# A helical minibinder meets a carbohydrate-binding module

A tryptophan sits on a loop of our target, close to a glutamate and another tryptophan on the strands. The target is a family 20 carbohydrate-binding module protein from *Kitasatospora cineracea*, possibly just one domain of it.

Here is the target: MSSAPRRGDTAAAGTISPIDERWNVSDGAPAAAAFHATATTAYGQNPYLAGNLAELGGWDPAKAVPLTTGSGSYPVWSAGLQLPAGTPIAYEYLLKNPDGTVIWESGDNRTATTPPTGTFTADDTWR

And here is our 82-residue starting minibinder: QRPRTPAARVAAARARREFREKTFDRLPPGKRRIVADSQRLVRRGMPVVEAGRLVRRAYRGTGASISEDDANRLLYKWKDAQ

In silico complex, binder last:
């Protein structure tokens, strides 16, 4: 190993270039995202996830991500999807009624940042 | 479907008012103006994203501002509550 390499080569032993560290962060790869929302629902009400990213429907309730639950998990509703890594997100939950009306949860949007690597997990309660 | 009782109609009206108060009436005045102007355009049939963008552009340089994300979120929440 020489002390002279300038580009992607390591310089002296033990030196890691910014380019190598950046590539190890999995730049450009989507991050797995798991959303869990605890909500008690009426028969036929279904919760959805809405948010600022296109993957979250751009706040359009018609494009919101459906959440699902099962007999062993209720009242926890879940969705898994891919989101850009290292990215700030804003989101909220909504309910769609059988008659087509939409109820948004109260309060301001929820915020988080997806990790540069690994899985993003949200554990929320309907408010 | 049969109309609900008088008490049920009062409760629904109260819930709509409380939603509006929590979501819109507490906004800072500049953001509230932008949202209100955008709502007028949406009532005339303009899509939410287009209305928000147009009004936000008109308010550039006035000291009043709101992010596109917040405008879209608030306008969709308002539209669903109509």
């Amino acid at each position: 190993m020489s002390s002279a390499p300038r580009r992607g080569d390591t310089a002296a032993a033990g030196t890691i270039s910014p380019i190598d560290e950046r590539w190890n962060v999995s730049d450009g790869a989507p991050a797995a995202a798991a959303f869990h929302a605890t909500a008690t629902t009426a028969y036929g009400q279904n919760p959805y996830l809405a948010g600022n990213l296109a993957e979250l429907g751009g706040w359009d309730p018609a494009k919101a991500v459906p959440l699902t639950t099962g007999s062993g998990s209720y009242p926890v509703w879940s969705a898994g999807l891919q989101l850009p890594a290292g990215t700030p997100i804003a989101y909220e939950y909504l309910l769609k009624n059988p008659d087509g009306t939409v109820i948004w949860e109260s309060g301001d949007n929820r915020t988080a940042t997806t990790p540069p690597t690994g899985t993003f997990t949200a554990d929320d309660t309907w408010r | 479907q049969r109309p609900r009782t008088p008490a049920a109609r009062v409760a629904a009206a109260r819930a709509r008012r409380e939603f509006r108060e929590k979501t819109f009436d507490r906004l800072p005045p500049g953001k509230r103006r932008i949202v209100a102007d955008s709502q007028r355009l949406v009532r005339r049939g303009m899509p939410v994203v287009e209305a928000g963008r147009l009004v936000r552009r008109a308010y550039r340089g006035t000291g009043a501002s709101i992010s596109e994300d917040d405008a879209n979120r608030l306008l969709y929440k308002w539209k669903d509550a109509q």

That loop tryptophan is the target's W59, and its companions are E92 and W104. The binder faces them with helix 4, using D69, N72, R73, Y76, K77 and D80.

Every structure and effect on binding here comes from computation, not experiment. Substitutions are always in the binder, and each mutant is built on the current lead and compared with it.

## 1. D69E + N72S + R73H

We begin with D69, which touches target N52, and N72 and R73, which lie against target W59. R73 also forms a salt bridge with target E92. This mutant's predicted grip loosens greatly, and no reliable placement emerges. Histidine, shorter and mostly neutral, probably cannot maintain that bridge.

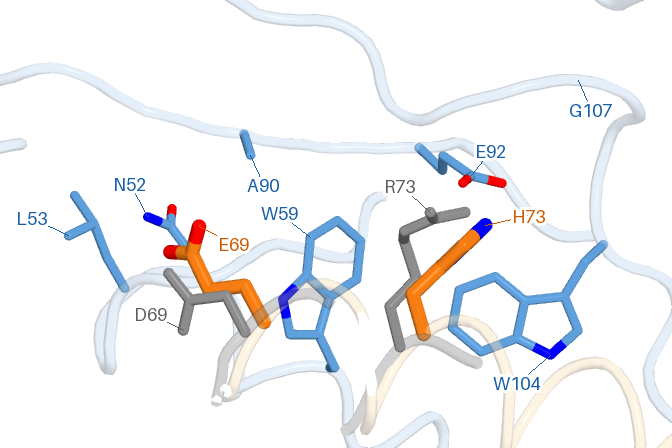
R73H and D69E (old side chains gray, new orange) on the lead's pose, near target N52, W59 and E92 (blue). Only one of the repeated predictions is pictured each time, with dashes for its possible hydrogen bonds; a bond that most other predictions lack is treated as absent in the text.

## 2. D69E + R73Q + Y76Q + D80T

Now we also involve Y76, which covers target W59, D60 and P61, and D80, which hydrogen-bonds to target W104. The modelled interface binds far worse, with its geometry uncertain. Losing both a positive charge and an aromatic ring may be responsible.

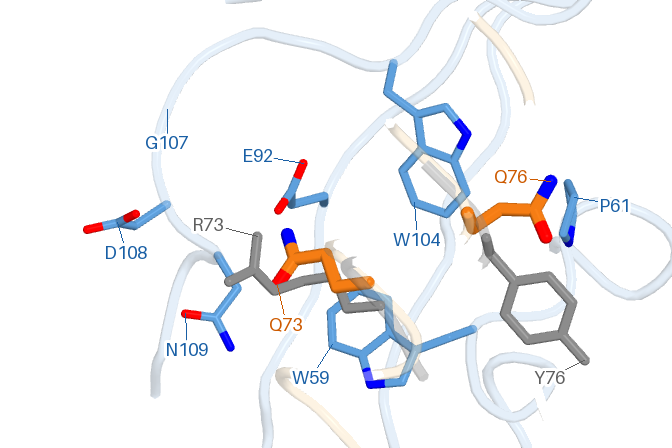
Y76Q and R73Q on the lead's pose, near target W59, P61 and E92.

## 3. R73Y + K77E + D80E

Like R73, the binder's K77 pairs with target E92; it also reaches target W104 and the G107 backbone. These substitutions likely disfavor complex formation strongly, and the model cannot settle on an arrangement. An acid now replaces one of E92's positive partners, which suggests repulsion.

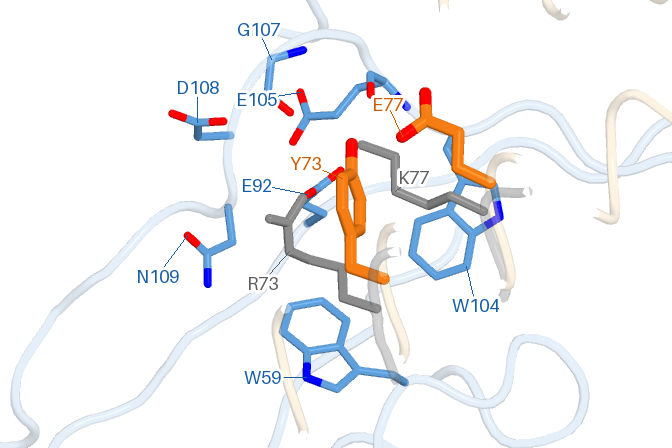
R73Y and K77E on the lead's pose, near target W59, E92 and W104.

## 4. R73I + Y76M + K77A + D80Y

Here, largely hydrophobic side chains replace the residues spanning target W59, E92 and W104. Computed binding is judged far worse, with no dependable pose. Presumably, extra hydrophobic surface cannot compensate for leaving E92 unpaired.

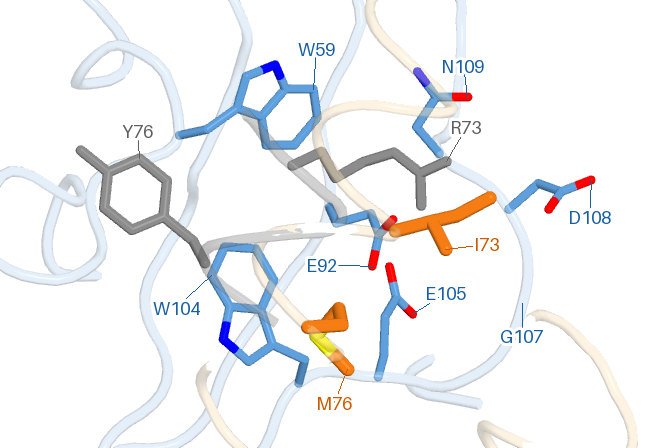
Y76M and R73I on the lead's pose, near target W59, E92 and W104.

## 5. D69T + R73E + Y76L + K77E

Both partners of target E92 become glutamates, while the residues touching target N52 and P61 change too. We expect this mutant to fall far short of the current lead in binding. Its position is unresolved, plausibly because three acids would crowd together.

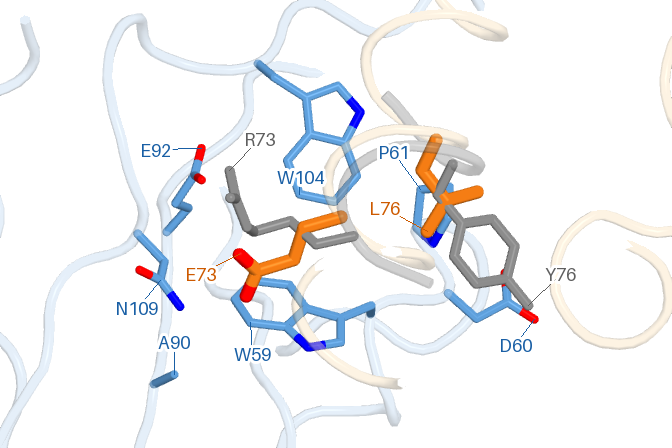
Y76L and R73E on the lead's pose, near target W59, P61 and E92.

## 6. D69A + R73Q + Y76F + K77L

This time the ring over target W59 stays, minus its hydroxyl, while the residues touching target N52 and E92 turn neutral. The predicted grip weakens sharply, and docking is uncertain. Apparently the ring cannot hold this interface unaided.

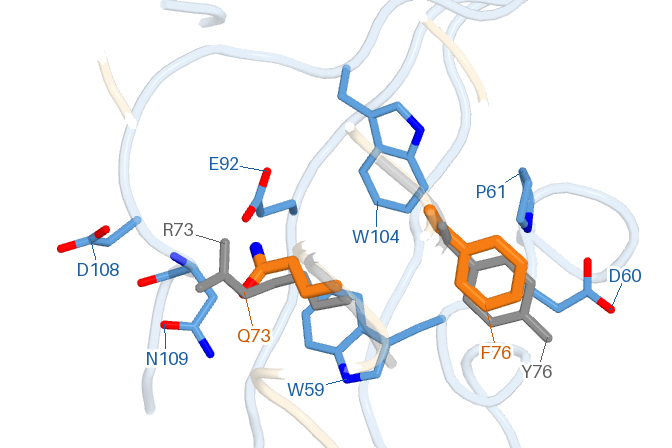
Y76F and R73Q on the lead's pose, near target W59, P61 and E92.

## 7. D69E + N72F + Y76R + D80K

Now we leave R73 and K77 alone and change their neighbors, which touch target N52, W59 and W104. The interface is computed to bind much worse, without a trustworthy pose. So the two basic residues seem insufficient, perhaps because the bulkier neighbors fit poorly.

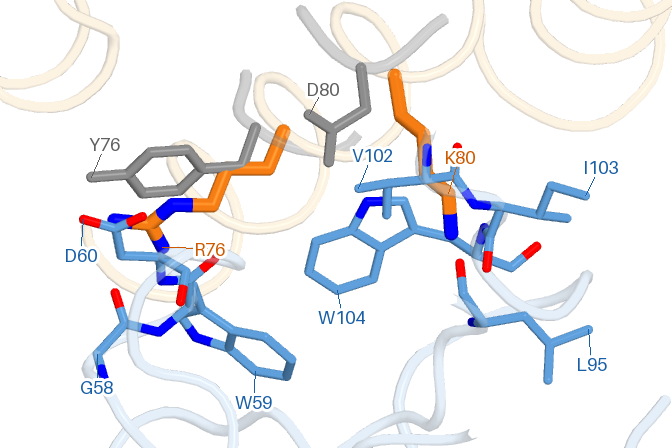
Y76R and D80K on the lead's pose, near target W59, V102 and W104.

## 8. D69N + R73Y + Y76I

Of these residues, D69 touches target N52, while R73 and Y76 share target W59. The substitutions are predicted to disfavor the complex heavily, and no clear binding mode appears. A tyrosine at 73 presumably replaces neither arginine's charge nor the ring at 76.

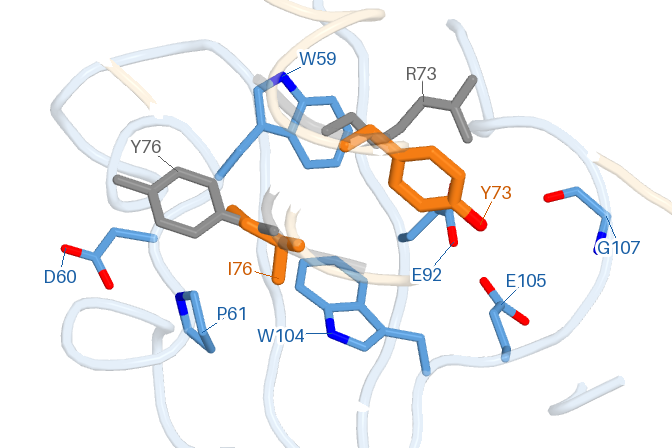
R73Y and Y76I on the lead's pose, near target W59, P61 and E92.

## 9. R73K + Y76W + K77G

We keep a charge at 73 and a ring at 76, both beside target W59, and remove the side chain linking 77 to target E92. Modelled binding comes out far worse, and the placement is doubtful. Glycine forfeits a salt bridge and may also destabilize the helix.

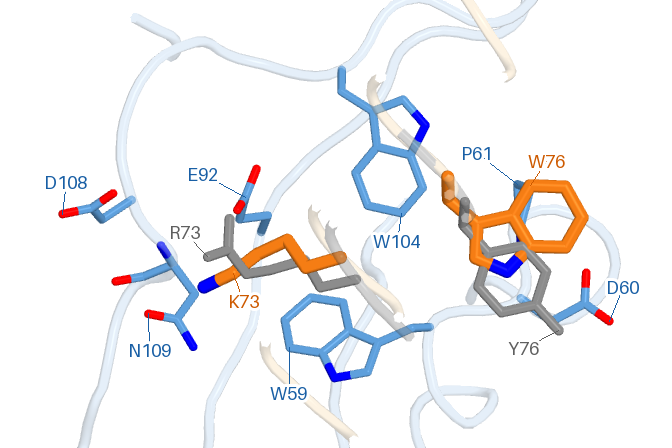
Y76W and R73K on the lead's pose, near target W59, P61 and E92.

## 10. D69P + Y76Q + D80N

These positions touch target N52, the W59 loop and W104, respectively. The mutant is expected to trail the current lead badly in binding, with no convincing pose. Proline could distort the helix, and glutamine lacks tyrosine's flat face.

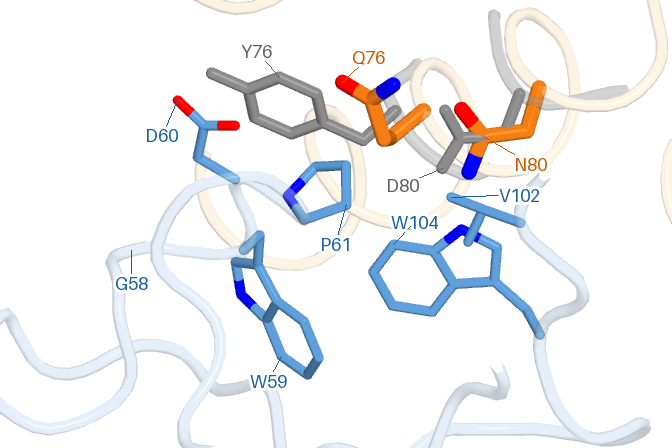
Y76Q and D80N on the lead's pose, near target W59, P61 and W104.

## 11. E68Q + D70E + D80S

E68 and D70 make no lasting target contact, while D80 rests against target V102 and W104. The predicted grip tightens greatly, and this becomes the current lead.

S80 keeps the V102 contact and the hydrogen bond to W104, though it no longer packs against that ring. Q68 and E70 stay clear of the target. K77 loses its hydrogen bond to target G107, and in this lead D69 hydrogen-bonds to target W59. A small, neutral hydroxyl may suit this hydrophobic patch better than a carboxylate, but we cannot credit any single substitution.

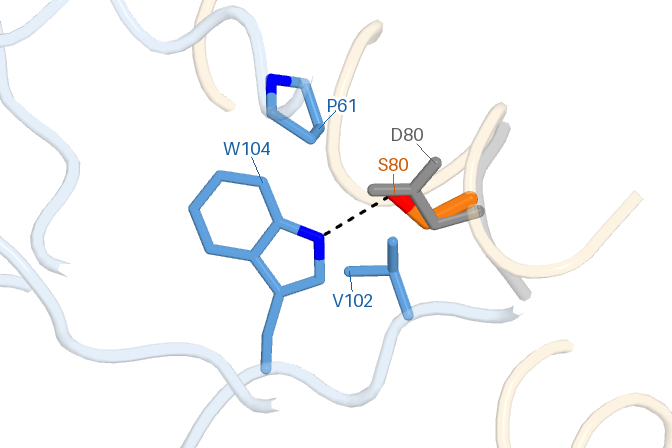
D80S beside target P61, V102 and W104.

## 12. Q1H + A8N + D69W + R73L

Near the binder's N-terminus, Q1 has no steady partner and A8 grazes target D99. D69 and R73 both engage target W59. The modelled interface binds far worse and cannot be placed reliably. Losing D69's hydrogen bond and R73's salt bridge is a plausible cause.

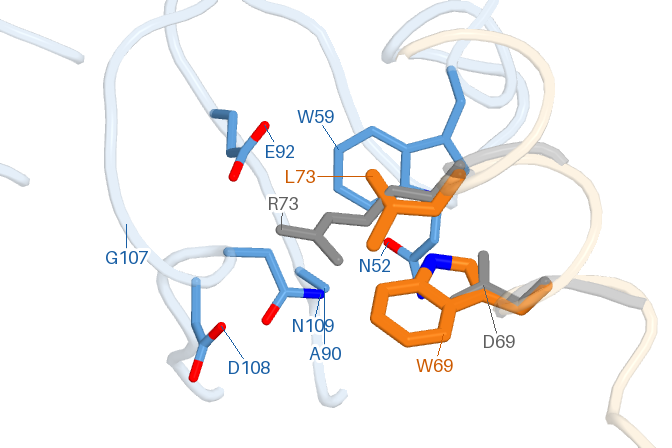
R73L and D69W on the lead's pose, near target N52, W59 and E92.

## 13. R4H + R73K + Y76N

The binder's R4 touches target T101, R73 bridges to target E92, and Y76 covers the target's W59 loop. This combination likely disfavors complex formation by a wide margin.

Yet here we have a pose. H4 merely brushes target D99. K73 keeps arginine's contacts and adds a hydrogen bond to target N109, while N76 touches the same residues as tyrosine. Perhaps smaller side chains cover them less fully: keeping the same partners need not preserve the fit.

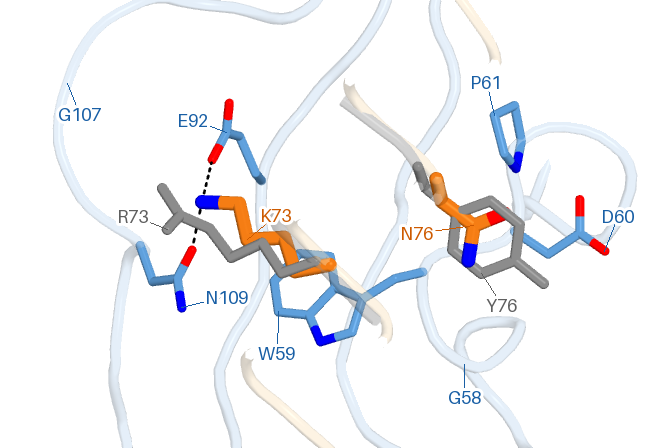
Y76N and R73K near target W59, E92 and N109.

## 14. A8K + R73D + Y76K + K77G

A8 lies at the fringe, by target D99; the others meet target W59, E92 and W104. Computed binding is judged much worse, and the arrangement is unclear. E92 loses both its partners, and a lysine at 76 apparently cannot stand in.

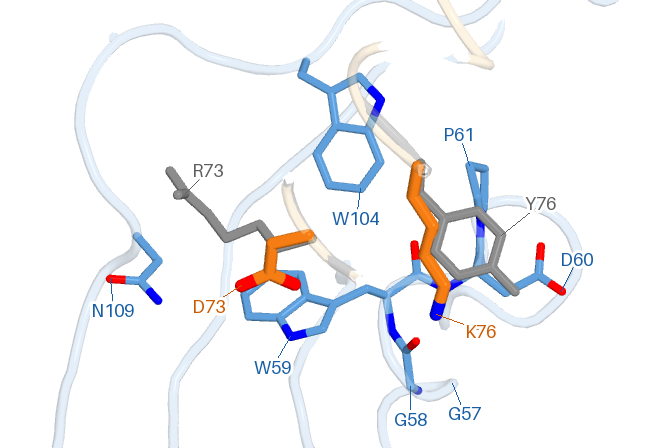
Y76K and R73D on the lead's pose, near target W59, D60 and W104.

## 15. R9A + K31A + R57E + S65T

These binder residues sit in helices 1, 2 and 3 and a loop, and none steadily touches the target. The mutant is expected to surpass the current lead in binding, and we carry it forward.

The new residues make no steady contact either, although K77 regains close packing against target E92. The effect may be indirect, through the fold or the reduced positive charge; the contacts do not settle it.

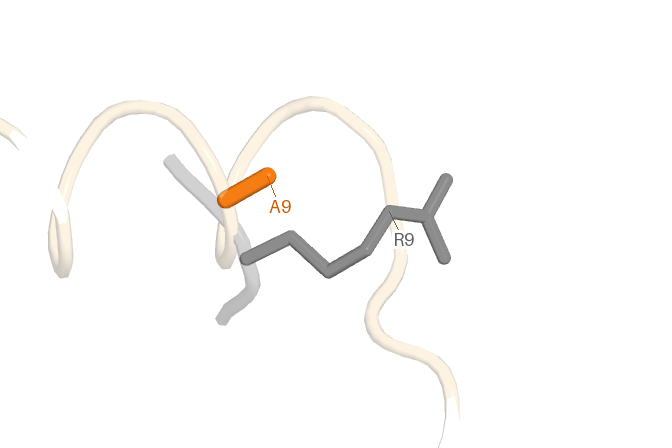
R9A, with no target residue close enough to draw.

## 16. A31K + A64V + T65S + E70D

Again, none of these has a steady target partner. We restore the starting residues at 31, 65 and 70 and enlarge a loop alanine. The predicted grip loosens markedly.

The replacements stay off the target, but the pose shifts and K77 loses its packing against target E92. These positions may help set how helix 4 is presented, though we cannot tell which matters.

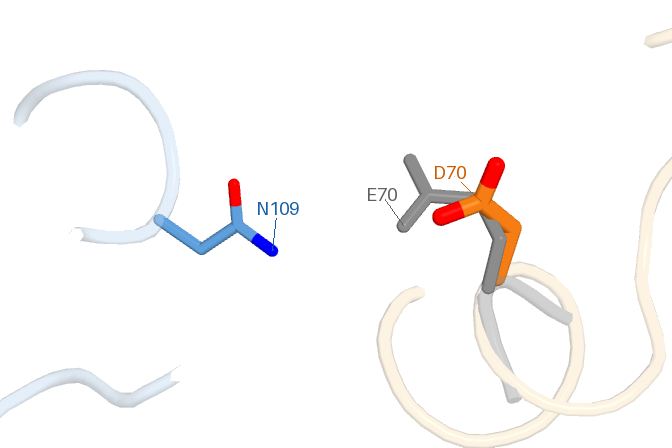
E70D near target N109.

## 17. R73L + Y76H + K77I + S80A

These residues supply the salt bridges to target E92, the cover over target W59 and the hydrogen bond to target W104. The interface is predicted to bind far worse, with no credible pose. Leucine, isoleucine and alanine cannot make those polar interactions, which probably contributes.

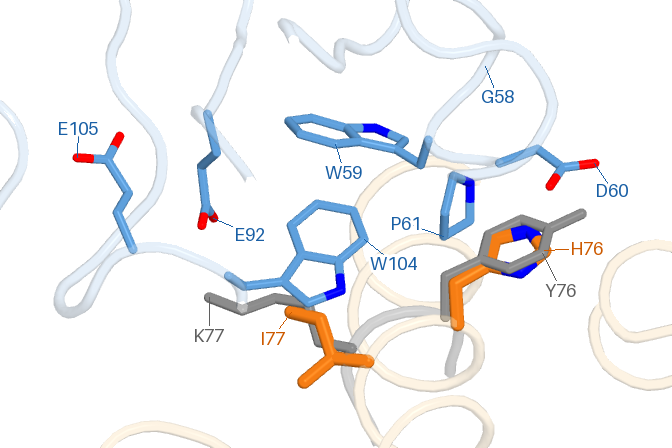
Y76H and K77I on the lead's pose, near target W59, E92 and W104.

## What this target wants

Our best design is mutant 15, carrying R9A + K31A + R57E + S65T + E68Q + D70E + D80S. It is predicted to bind far better than the start, through a confidently modelled interface.

Its sequence is: QRPRTPAAAVAAARARREFREKTFDRLPPGARRIVADSQRLVRRGMPVVEAGRLVREAYRGTGATISQDEANRLLYKWKSAQ

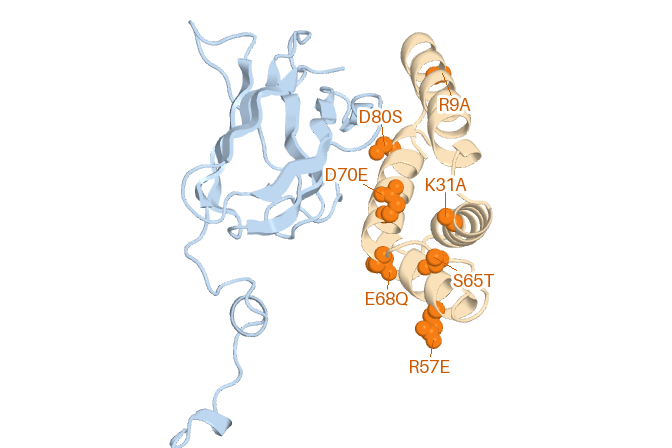
The final complex, with the target pale blue, the binder pale orange and side chains that differ from the start as orange spheres.

The predictions favor an interface carried by helix 4. Keep the long, positive R73 and K77 paired with target E92, with R73 also against target W59 and N109, and K77 against target W104. Keep the aromatic Y76 over target W59, D60 and P61. Keep D69 beside target N52, hydrogen-bonding to target W59. At 80, the favored designs use a small, neutral serine that touches target V102 and hydrogen-bonds to target W104.

The predictions discourage acidic or hydrophobic replacements at 73 and 77, loss of the tyrosine at 76, and glycine or proline in this helix. Every mutant changing R73 or Y76 fares far worse in the models, but no substitution is tested alone, so these preferences remain inferences. Finally, check the supporting residues, because predicted binding can move in either direction even when none of the substituted positions steadily touches the target.